The starting design is an antibody Fv directed at a DUF192 domain-containing protein from Halobacteria, and modelling finds no reliable way to seat it on that target. All structures here are predictions, and every verdict on binding is computed from them rather than measured.

Target sequence: MQLVHENRPIASTVEFADSFFEQSRGLMFRRSVPDDYALVFRFDEAERRSLHMLFVPFPIDALWIVDGEVTKHARLSGWTGLGWGTADTIVELPAGAADGVEEGDSVELVE

Starting design: VH: QITLKESGPTLVKPTQTLTLTCTVSGFSLTDNNVHWIRQPPGKALEWLGVILEDGVKLYNAAFMSRLTITKDNSKNQVVLTMNNMDPVDTATYYCARTHDESGALAYWGQGTLVTVSS VL: DIQMTQSPSSLSASVGDRVTITCKASQDIYNYLAWYQQKPGKAPKLLIYDATNRATGVPDRFSGSGYGTDFTFTISSLQPEDIATYFCQQHRRTPFTFGQGTKLEIK

Backbone model:
């Protein structure tokens, strides 16, 4: 499974945070993630959603997505980053992995 | 419409604990975060902290040792508690909510002036 | 912490003048920069978010520009009701930090 932007994979190691506990934990307490990694949060409805970096010691790229289109792209600092956007799907990637992804772009999960 | 209103004492003695309540309307605390900001007379605004929709709290490290933010989602209330008040803590205290599309603070309470003196 | 430095600290201008205020961040904040107006005894009012976007109901004469560390706020034609203090704020990293403000007066 890959996360794809404009026919290019931006992550090849995709994890889902599907449960309440997985979504609450997110990337907390991890020392690092692989360069090709994505953590995907899926929700029933598009709503305004905050992301915090408490206990996440490395920077990330975050995408807020509604119906497969990016509504917000942010680079969040380790520990102190805080971002928000409207999303039915959030994707967290290592910092740099979403370079070139702009608001309004499509992003897809592809088998 | 979206409103926020600060309430609590306007005069506090040195060493006492300040407790302020932000009462919100027009939005749910389960879907939105609330920030606390203060402004000493004639000085710049200082961000104190935020309580997120899921209850996570982030504090300005300069105040972290004496600052607590809590909320009651069912009462639409966010509470700021600051221990060991000093005359330098005299300021107007605001609660605020972010813009729908940004981390910018779009909705502010009217503010409450808290004076710390003997 | 990210320091926000505004220039000038105060400014006098005539009605109809173009007014420019600058804000410099000590670190890259991308476009995570807001501009506020504050009148005496009132709460701040958001004018510009994400460096360039006018908030709802904000007149066209207010604008913002910049990216990274250097940002500019402009009033294209000063009106009497624009007497206020203006300040920038970054929201890239906690703690969120504010500029010291620019006091704008009419000659």
């Amino acid at each position: 499974m890959q996360l794809v932007h404009e026919n290019r994979p931006i992550a090849s190691t995709v994890e889902f945070a599907d449960s309440f506990f997985e979504q609450s934990r997110g990337l907390m307490f991890r020392r690092s993630v692989p360069d090709d990694y994505a953590l995907v949060f899926r929700f029933d409805e598009a709503e305004r959603r905050s992301l915090h970096m408490l206990f996440v010691p490395f920077p990330i790229d975050a995408l807020w997505i509604v119906d497969g289109e990016v509504t917000k792209h942010a680079r969040l600092s380790g520990w102190t980053g805080l971002g928000w956007g409207t999303a039915d799907t959030i994707v967290e990637l290592p910092a740099g992995a979403a370079d070139g992804v702009e608001e309004g772009d499509s992003v897809e999960l592809v088998e | 419409q979206i409103t926020l209103k600060e309430s609590g004492p306007t005069l506090v003695k040195p060493t006492q604990t300040l407790t302020l309540t932000c009462t919100v309307s027009g939005f749910s605390l389960t879907d939105n975060n609330v920030h606390w900001i203060r402004q000493p007379p004639g000085k710049a605004l200082e961000w104190l902290g935020v309580i997120l929709e899921d209850g996570v709290k982030l504090y300005n490290a300069a105040f972290m040792s004496r600052l607590t933010i809590t909320k009651d989602n069912s009462k639409n209330q966010v509470v700021l508690t600051m221990n060991n008040m000093d005359p330098v803590d005299t300021a107007t205290y605001y609660c605020a909510r972010t813009h729908d599309e940004s981390g910018a603070l779009a909705y502010w309470g009217q503010g409450t002036l808290v004076t710390v003196s003997s | 912490d990210i320091q926000m430095t505004q220039s000038p600290s105060s400014l006098s201008a005539s009605v109809g003048d173009r007014v420019t205020i600058t804000c410099k961040a000590s670190q890259d904040i991308y476009n995570y920069l807001a501009w506020y107006q504050q009148k005496p005894g009132k709460a701040p009012k958001l004018l510009i978010y994400d460096a360039t976007n006018r908030a709802t109901g904000v007149p066209d004469r207010f604008s913002g520009s910049g990216y990274g560390t250097d940002f500019t706020f402009t009033i294209s034609s000063l009106q009497p009701e624009d007497i206020a203090t203006y300040f920038c704020q970054q929201h890239r990293r906690t703690p969120f930090t504010f500029g010291q403000g620019t006091k704008l007066e009419i000659k």

Numbering runs sequentially along each chain, and binder residues are marked VH or VL. Each round modifies the reference, the best design so far.

## Round 1: VH position 98

Modelled with the target, the VH Thr98 to Trp variant is seemingly a stronger binder. The complex now has a credible pose, with the CDR-H3 indole lying against target strand residues Leu82, Gly83 and Trp84. In this background, the ring probably supplies nonpolar contact that threonine cannot. The variant becomes the reference.

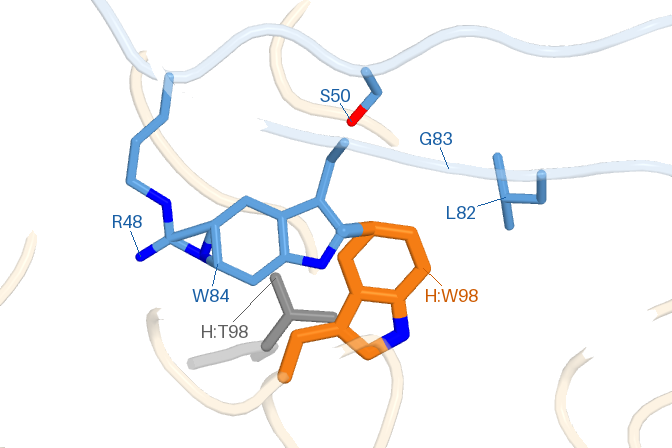
VH Thr98 to Trp beside target Leu82, Gly83 and Trp84, with the old side chain gray, the new one orange and target residues blue. In every panel, a dashed line is a polar contact in that particular model; only those that persist from model to model count as bonds in the text.

## Round 2: VH 56, VL 30 and VL 93

A variant combining VH Val56 to Tyr, VL Tyr30 to Glu and VL Arg93 to Leu is expected to bind less avidly than the reference. Beforehand, the valine rests on target His52 and the tyrosine on target Arg75, while the arginine contacts target Ser77 and hydrogen-bonds to target Thr80. Afterwards the binder cannot be placed reliably, and no single swap can be blamed.

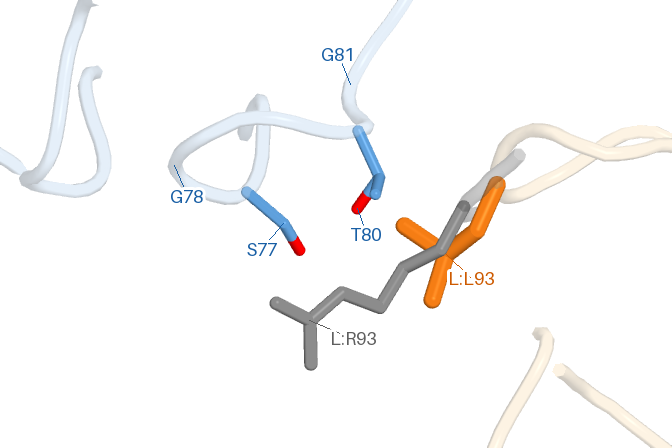
VL Arg93 to Leu, with target Ser77 and Thr80.

## Round 3: VH position 33

With VH Asn33 to Asp, interaction is predicted to be disfavoured. The asparagine only grazes target Ser50, yet its replacement leaves the pose uncertain. So faint a contact explains little, although a charge at a partly buried site may be costly.

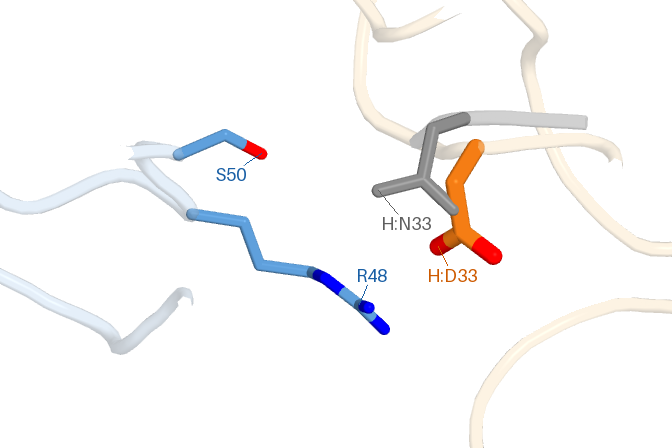
VH Asn33 to Asp, with target Arg48 and Ser50.

## Round 4: VL position 30

When the swap is VL Tyr30 to Arg, predicted affinity slips. The tyrosine lies against target Arg75, whereas the arginine, in a different pose, forms a salt bridge with target Asp18 and approaches the like charge of target Arg42. Repulsion from target Arg75 may disfavour the original arrangement.

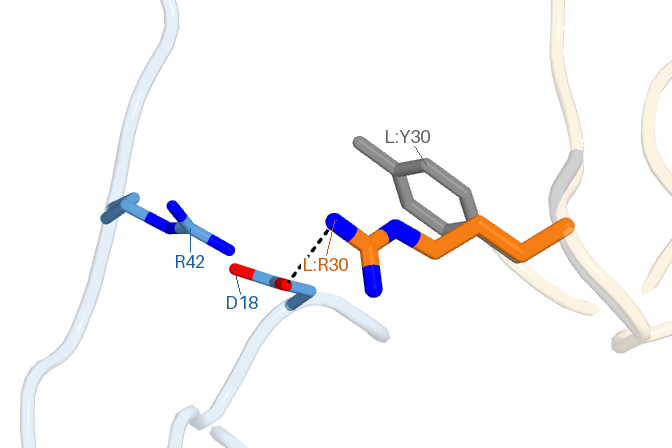
VL Tyr30 to Arg near target Asp18 and Arg42, with the old binder laid onto the new pose.

## Round 5: VH 53, 98 and 102

The variant carrying VH Glu53 to Thr, VH Trp98 to His and VH Ser102 to Met is modelled as a far weaker binder. In the reference, the glutamate contacts target Arg49 and hydrogen-bonds to target Ser50, the tryptophan covers target Leu82 through Trp84, and the serine shares a backbone hydrogen bond with target Trp84. No dependable pose survives, perhaps because several supports change together.

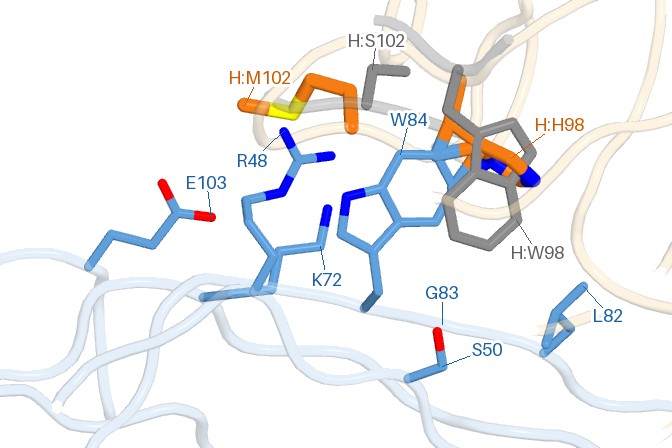
VH Trp98 to His and VH Ser102 to Met, with target Lys72, Leu82 and Trp84.

## Round 6: VL position 50

The VL Asp50 to Trp variant is expected to bind far less avidly than the reference. The aspartate only brushes target Lys72, but with tryptophan the binder loses its defined placement. A bulky ring may fit poorly here, and a favourable charge near the lysine may also be missed.

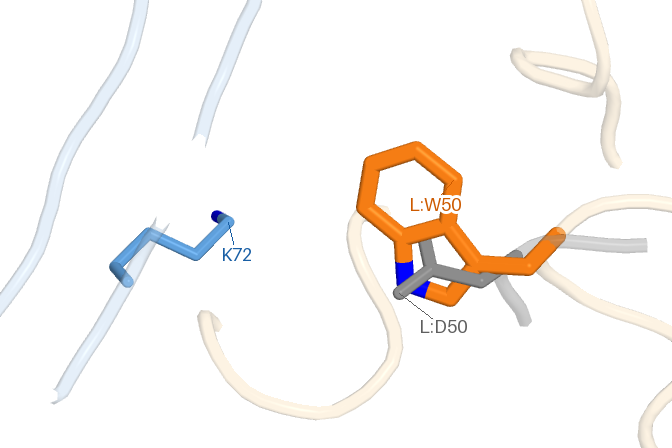
VL Asp50 to Trp, with target Lys72.

## Round 7: VL position 94

Under VL Thr94 to Leu, the computed interaction is essentially unaffected, and the reference stands. The main-chain hydrogen bond with target Thr80 persists, as does packing against target Leu82. Leucine trades threonine's additional bond to the target Thr80 backbone for nonpolar contact, while VL Phe96 leaves target Leu82. These changes appear to cancel.

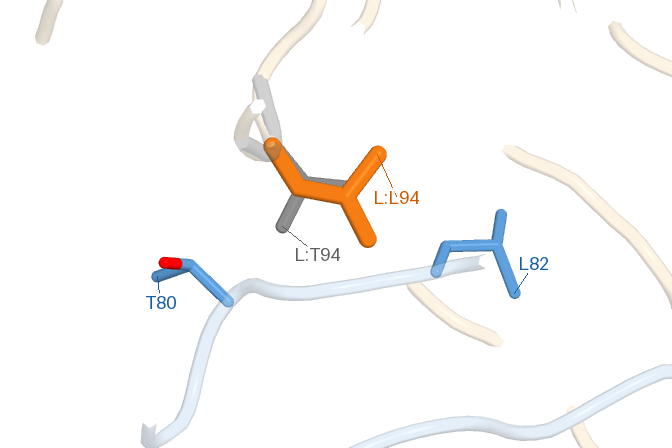
VL Thr94 to Leu, with target Thr80 and Leu82.

## Round 8: VL position 93

With VL Arg93 to Ser, predicted affinity climbs. Arginine leans on target Ser77 and hydrogen-bonds to target Thr80, whereas serine hydrogen-bonds to both. A compact residue may fit this target loop more easily than a long, charged one. The swap is carried forward.

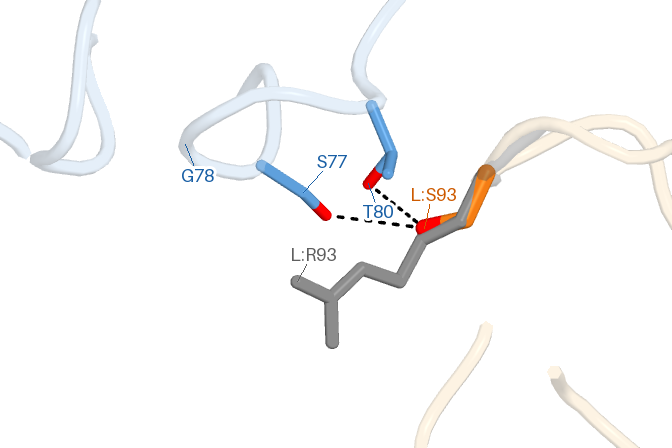
VL Arg93 to Ser, with target Ser77 and Thr80.

## Round 9: VH position 100

In the modelled complex, the VH Asp100 to Ser variant seems no different as a binder. A salt bridge to target Arg48 gives way to glancing contact with target Arg48 and Trp84, and VH Ser102 loses its backbone hydrogen bond to the latter. The bridge may contribute little once the cost of shedding water is paid. The reference keeps aspartate.

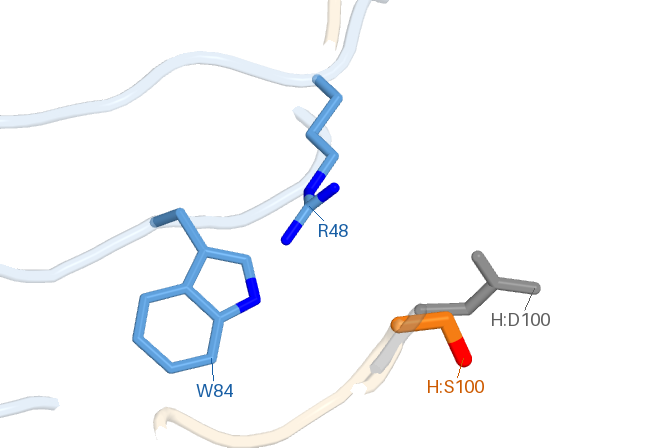
VH Asp100 to Ser, with target Arg48 and Trp84.

## Round 10: VH position 103

The VH Gly103 to Met variant is predicted to bind more avidly and becomes the reference. Glycine scarcely reaches target Trp84, but methionine extends across target Leu82, Gly83 and Trp84, a patch that plausibly suits its flexible, nonpolar chain.

The surroundings also adjust. VH Asn32 meets target Trp84, and VH His99 takes over the backbone hydrogen bond to that residue from VH Ser102. VH Leu52 leaves target Leu82, and VH Asp31 nears the like charge of target Glu47.

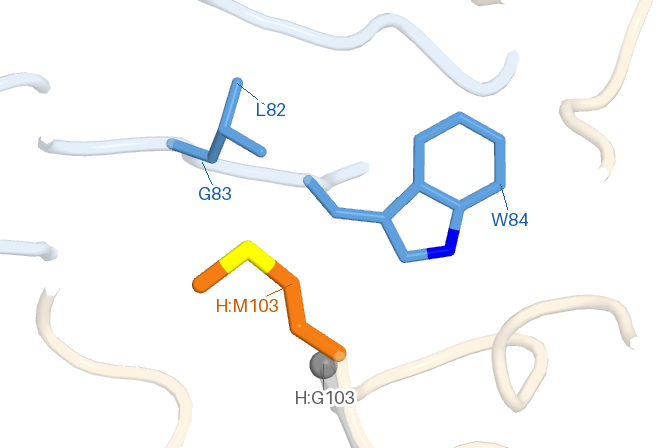
VH Gly103 to Met, with target Leu82, Gly83 and Trp84.

## Round 11: VH 98, VL 92 and VL 93

Under VH Trp98 to Asn, VL Arg92 to His and VL Ser93 to Ala, interaction is predicted to be favoured, and all three enter the reference. Asparagine merely skims target Trp84, where tryptophan covered it and target Leu82. Histidine preserves the hydrogen bond to target Ser77, and alanine replaces serine's hydrogen bonds with packing against target Thr80.

Elsewhere, VH Asn32 leaves target Trp84 to hydrogen-bond with target Arg48, VH Asn33 settles on target Trp84, and VH Leu52 regains target Leu82. VH Met103 loses target Gly83, and VL Tyr32 loses its bond to the target Arg75 backbone. Methionine may have made the large ring dispensable, but no swap can be credited alone.

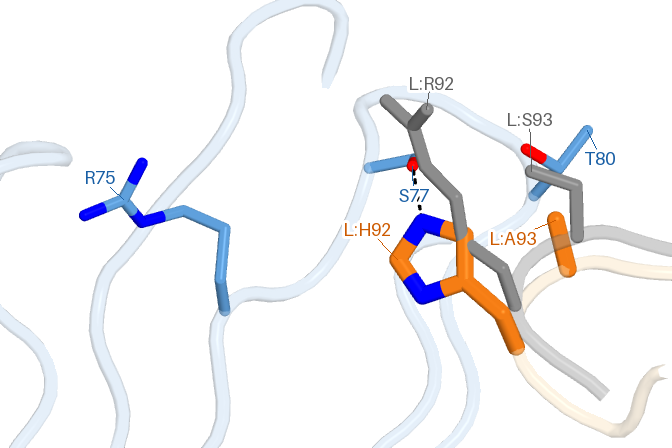
VL Arg92 to His and VL Ser93 to Ala, with target Arg75, Ser77 and Thr80.

## Round 12: VH position 31

With VH Asp31 to Arg, predicted affinity is preserved, and the reference is unchanged. The swap removes a like charge near target Glu47, but arginine makes only marginal contact with target Glu47, Arg48 and Trp84, and VH Glu53 loses packing against target Ser50. Any electrostatic relief seems small or offset.

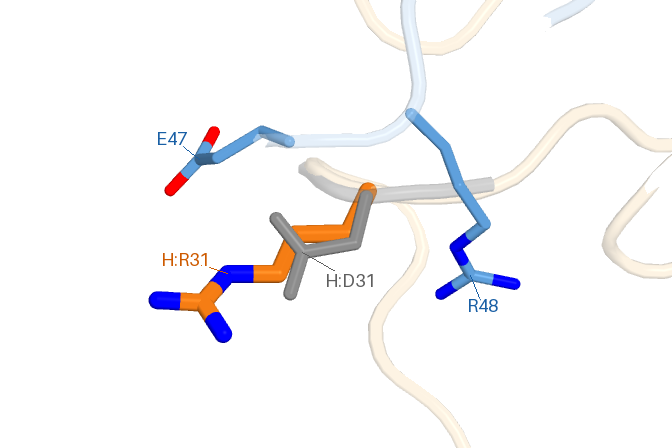
VH Asp31 to Arg, with target Glu47 and Arg48.

## Round 13: VH 97, VL 50 and VL 92

Modelled together, VH Arg97 to Tyr, VL Asp50 to Tyr and VL His92 to Gln give a seemingly weaker binder. VH Tyr97 replaces a like-charge approach to target Arg48 with a hydrogen bond. The glutamine keeps the bond to target Ser77, and both it and VL Tyr32 gain bonds to the target Arg75 backbone.

However, the salt bridge that VL Asp50 now makes with target Lys72 becomes simple packing, and VL Thr94 loses target Leu82. Losing the aspartate is a plausible cause, given round 6, but is not isolated here.

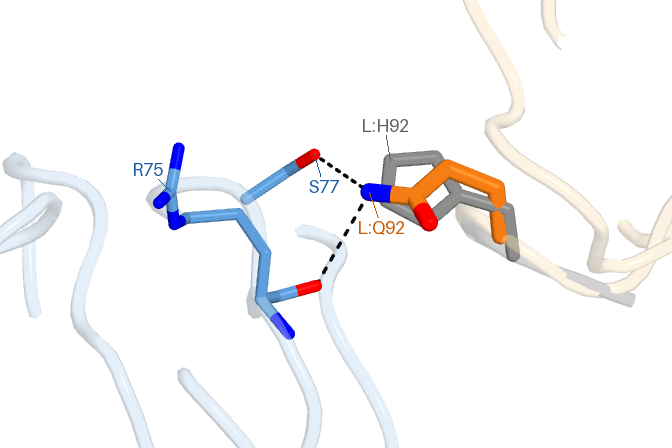
VL His92 to Gln, with target Arg75 and Ser77.

## Round 14: VL position 94

The VL Thr94 to Val variant is expected to bind about as well as the reference, which stays in place. The similarly shaped valine retains the main-chain bond with target Thr80 and contact with target Leu82. It lacks the hydroxyl's hydrogen bond, which, as in round 7, appears dispensable.

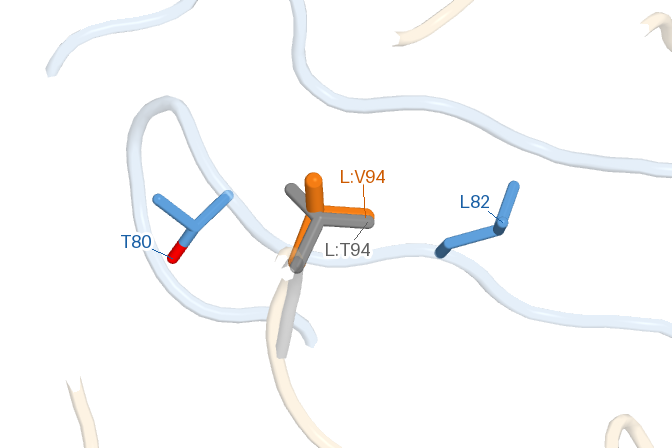
VL Thr94 to Val, with target Thr80 and Leu82.

## Round 15: VH position 100

Under VH Asp100 to Gly, interaction is predicted to be disfavoured. The backbone hydrogen bond to target Trp84 remains, but packing and the salt bridge with target Arg48 vanish, and VH Glu53 loses packing against target Ser50. Since serine is tolerated in round 9, glycine's flexibility or the changed background may matter more than charge alone.

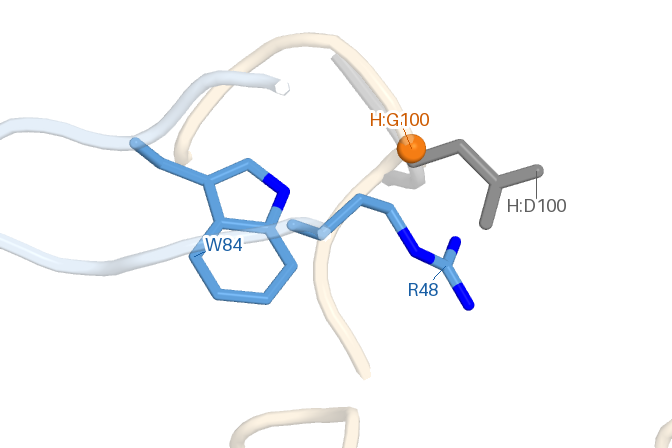
VH Asp100 to Gly, with target Arg48 and Trp84.

## The resulting interface

The best design is that of round 11, which differs from the start by VH Asn98, VH Met103, VL His92 and VL Ala93. It has a confidently modelled interface and is predicted to bind far better than the starting design.

Its sequence: VH: QITLKESGPTLVKPTQTLTLTCTVSGFSLTDNNVHWIRQPPGKALEWLGVILEDGVKLYNAAFMSRLTITKDNSKNQVVLTMNNMDPVDTATYYCARNHDESMALAYWGQGTLVTVSS VL: DIQMTQSPSSLSASVGDRVTITCKASQDIYNYLAWYQQKPGKAPKLLIYDATNRATGVPDRFSGSGYGTDFTFTISSLQPEDIATYFCQQHHATPFTFGQGTKLEIK

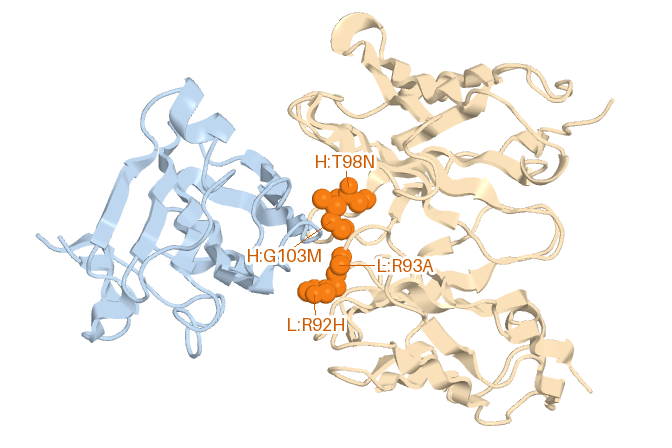
The whole final complex, with the target pale blue, the binder pale orange and side chains that differ from the start as orange spheres.

The predictions favour nonpolar cover for target Leu82 and Trp84, supplied by VH Met103 with help from VH Asn33, VH Leu52, VH Leu58 and VL Phe96. At the target's Ser77 and Thr80 loop, they favour a hydrogen-bonding residue at VL 92, a small one at VL 93 and a main-chain bond from VL 94, where threonine, valine and leucine serve about equally.

Around this core, the preferred design keeps VL Tyr30 against target Arg75, VL Asp50 paired with target Lys72, VH Glu53 bonded to target Ser50, VH Val56 on target His52 and VH Asp100 beside target Arg48. The predictions argue against aspartate at VH 33, arginine at VL 30, a bulky aromatic at VL 50 and glycine at VH 100.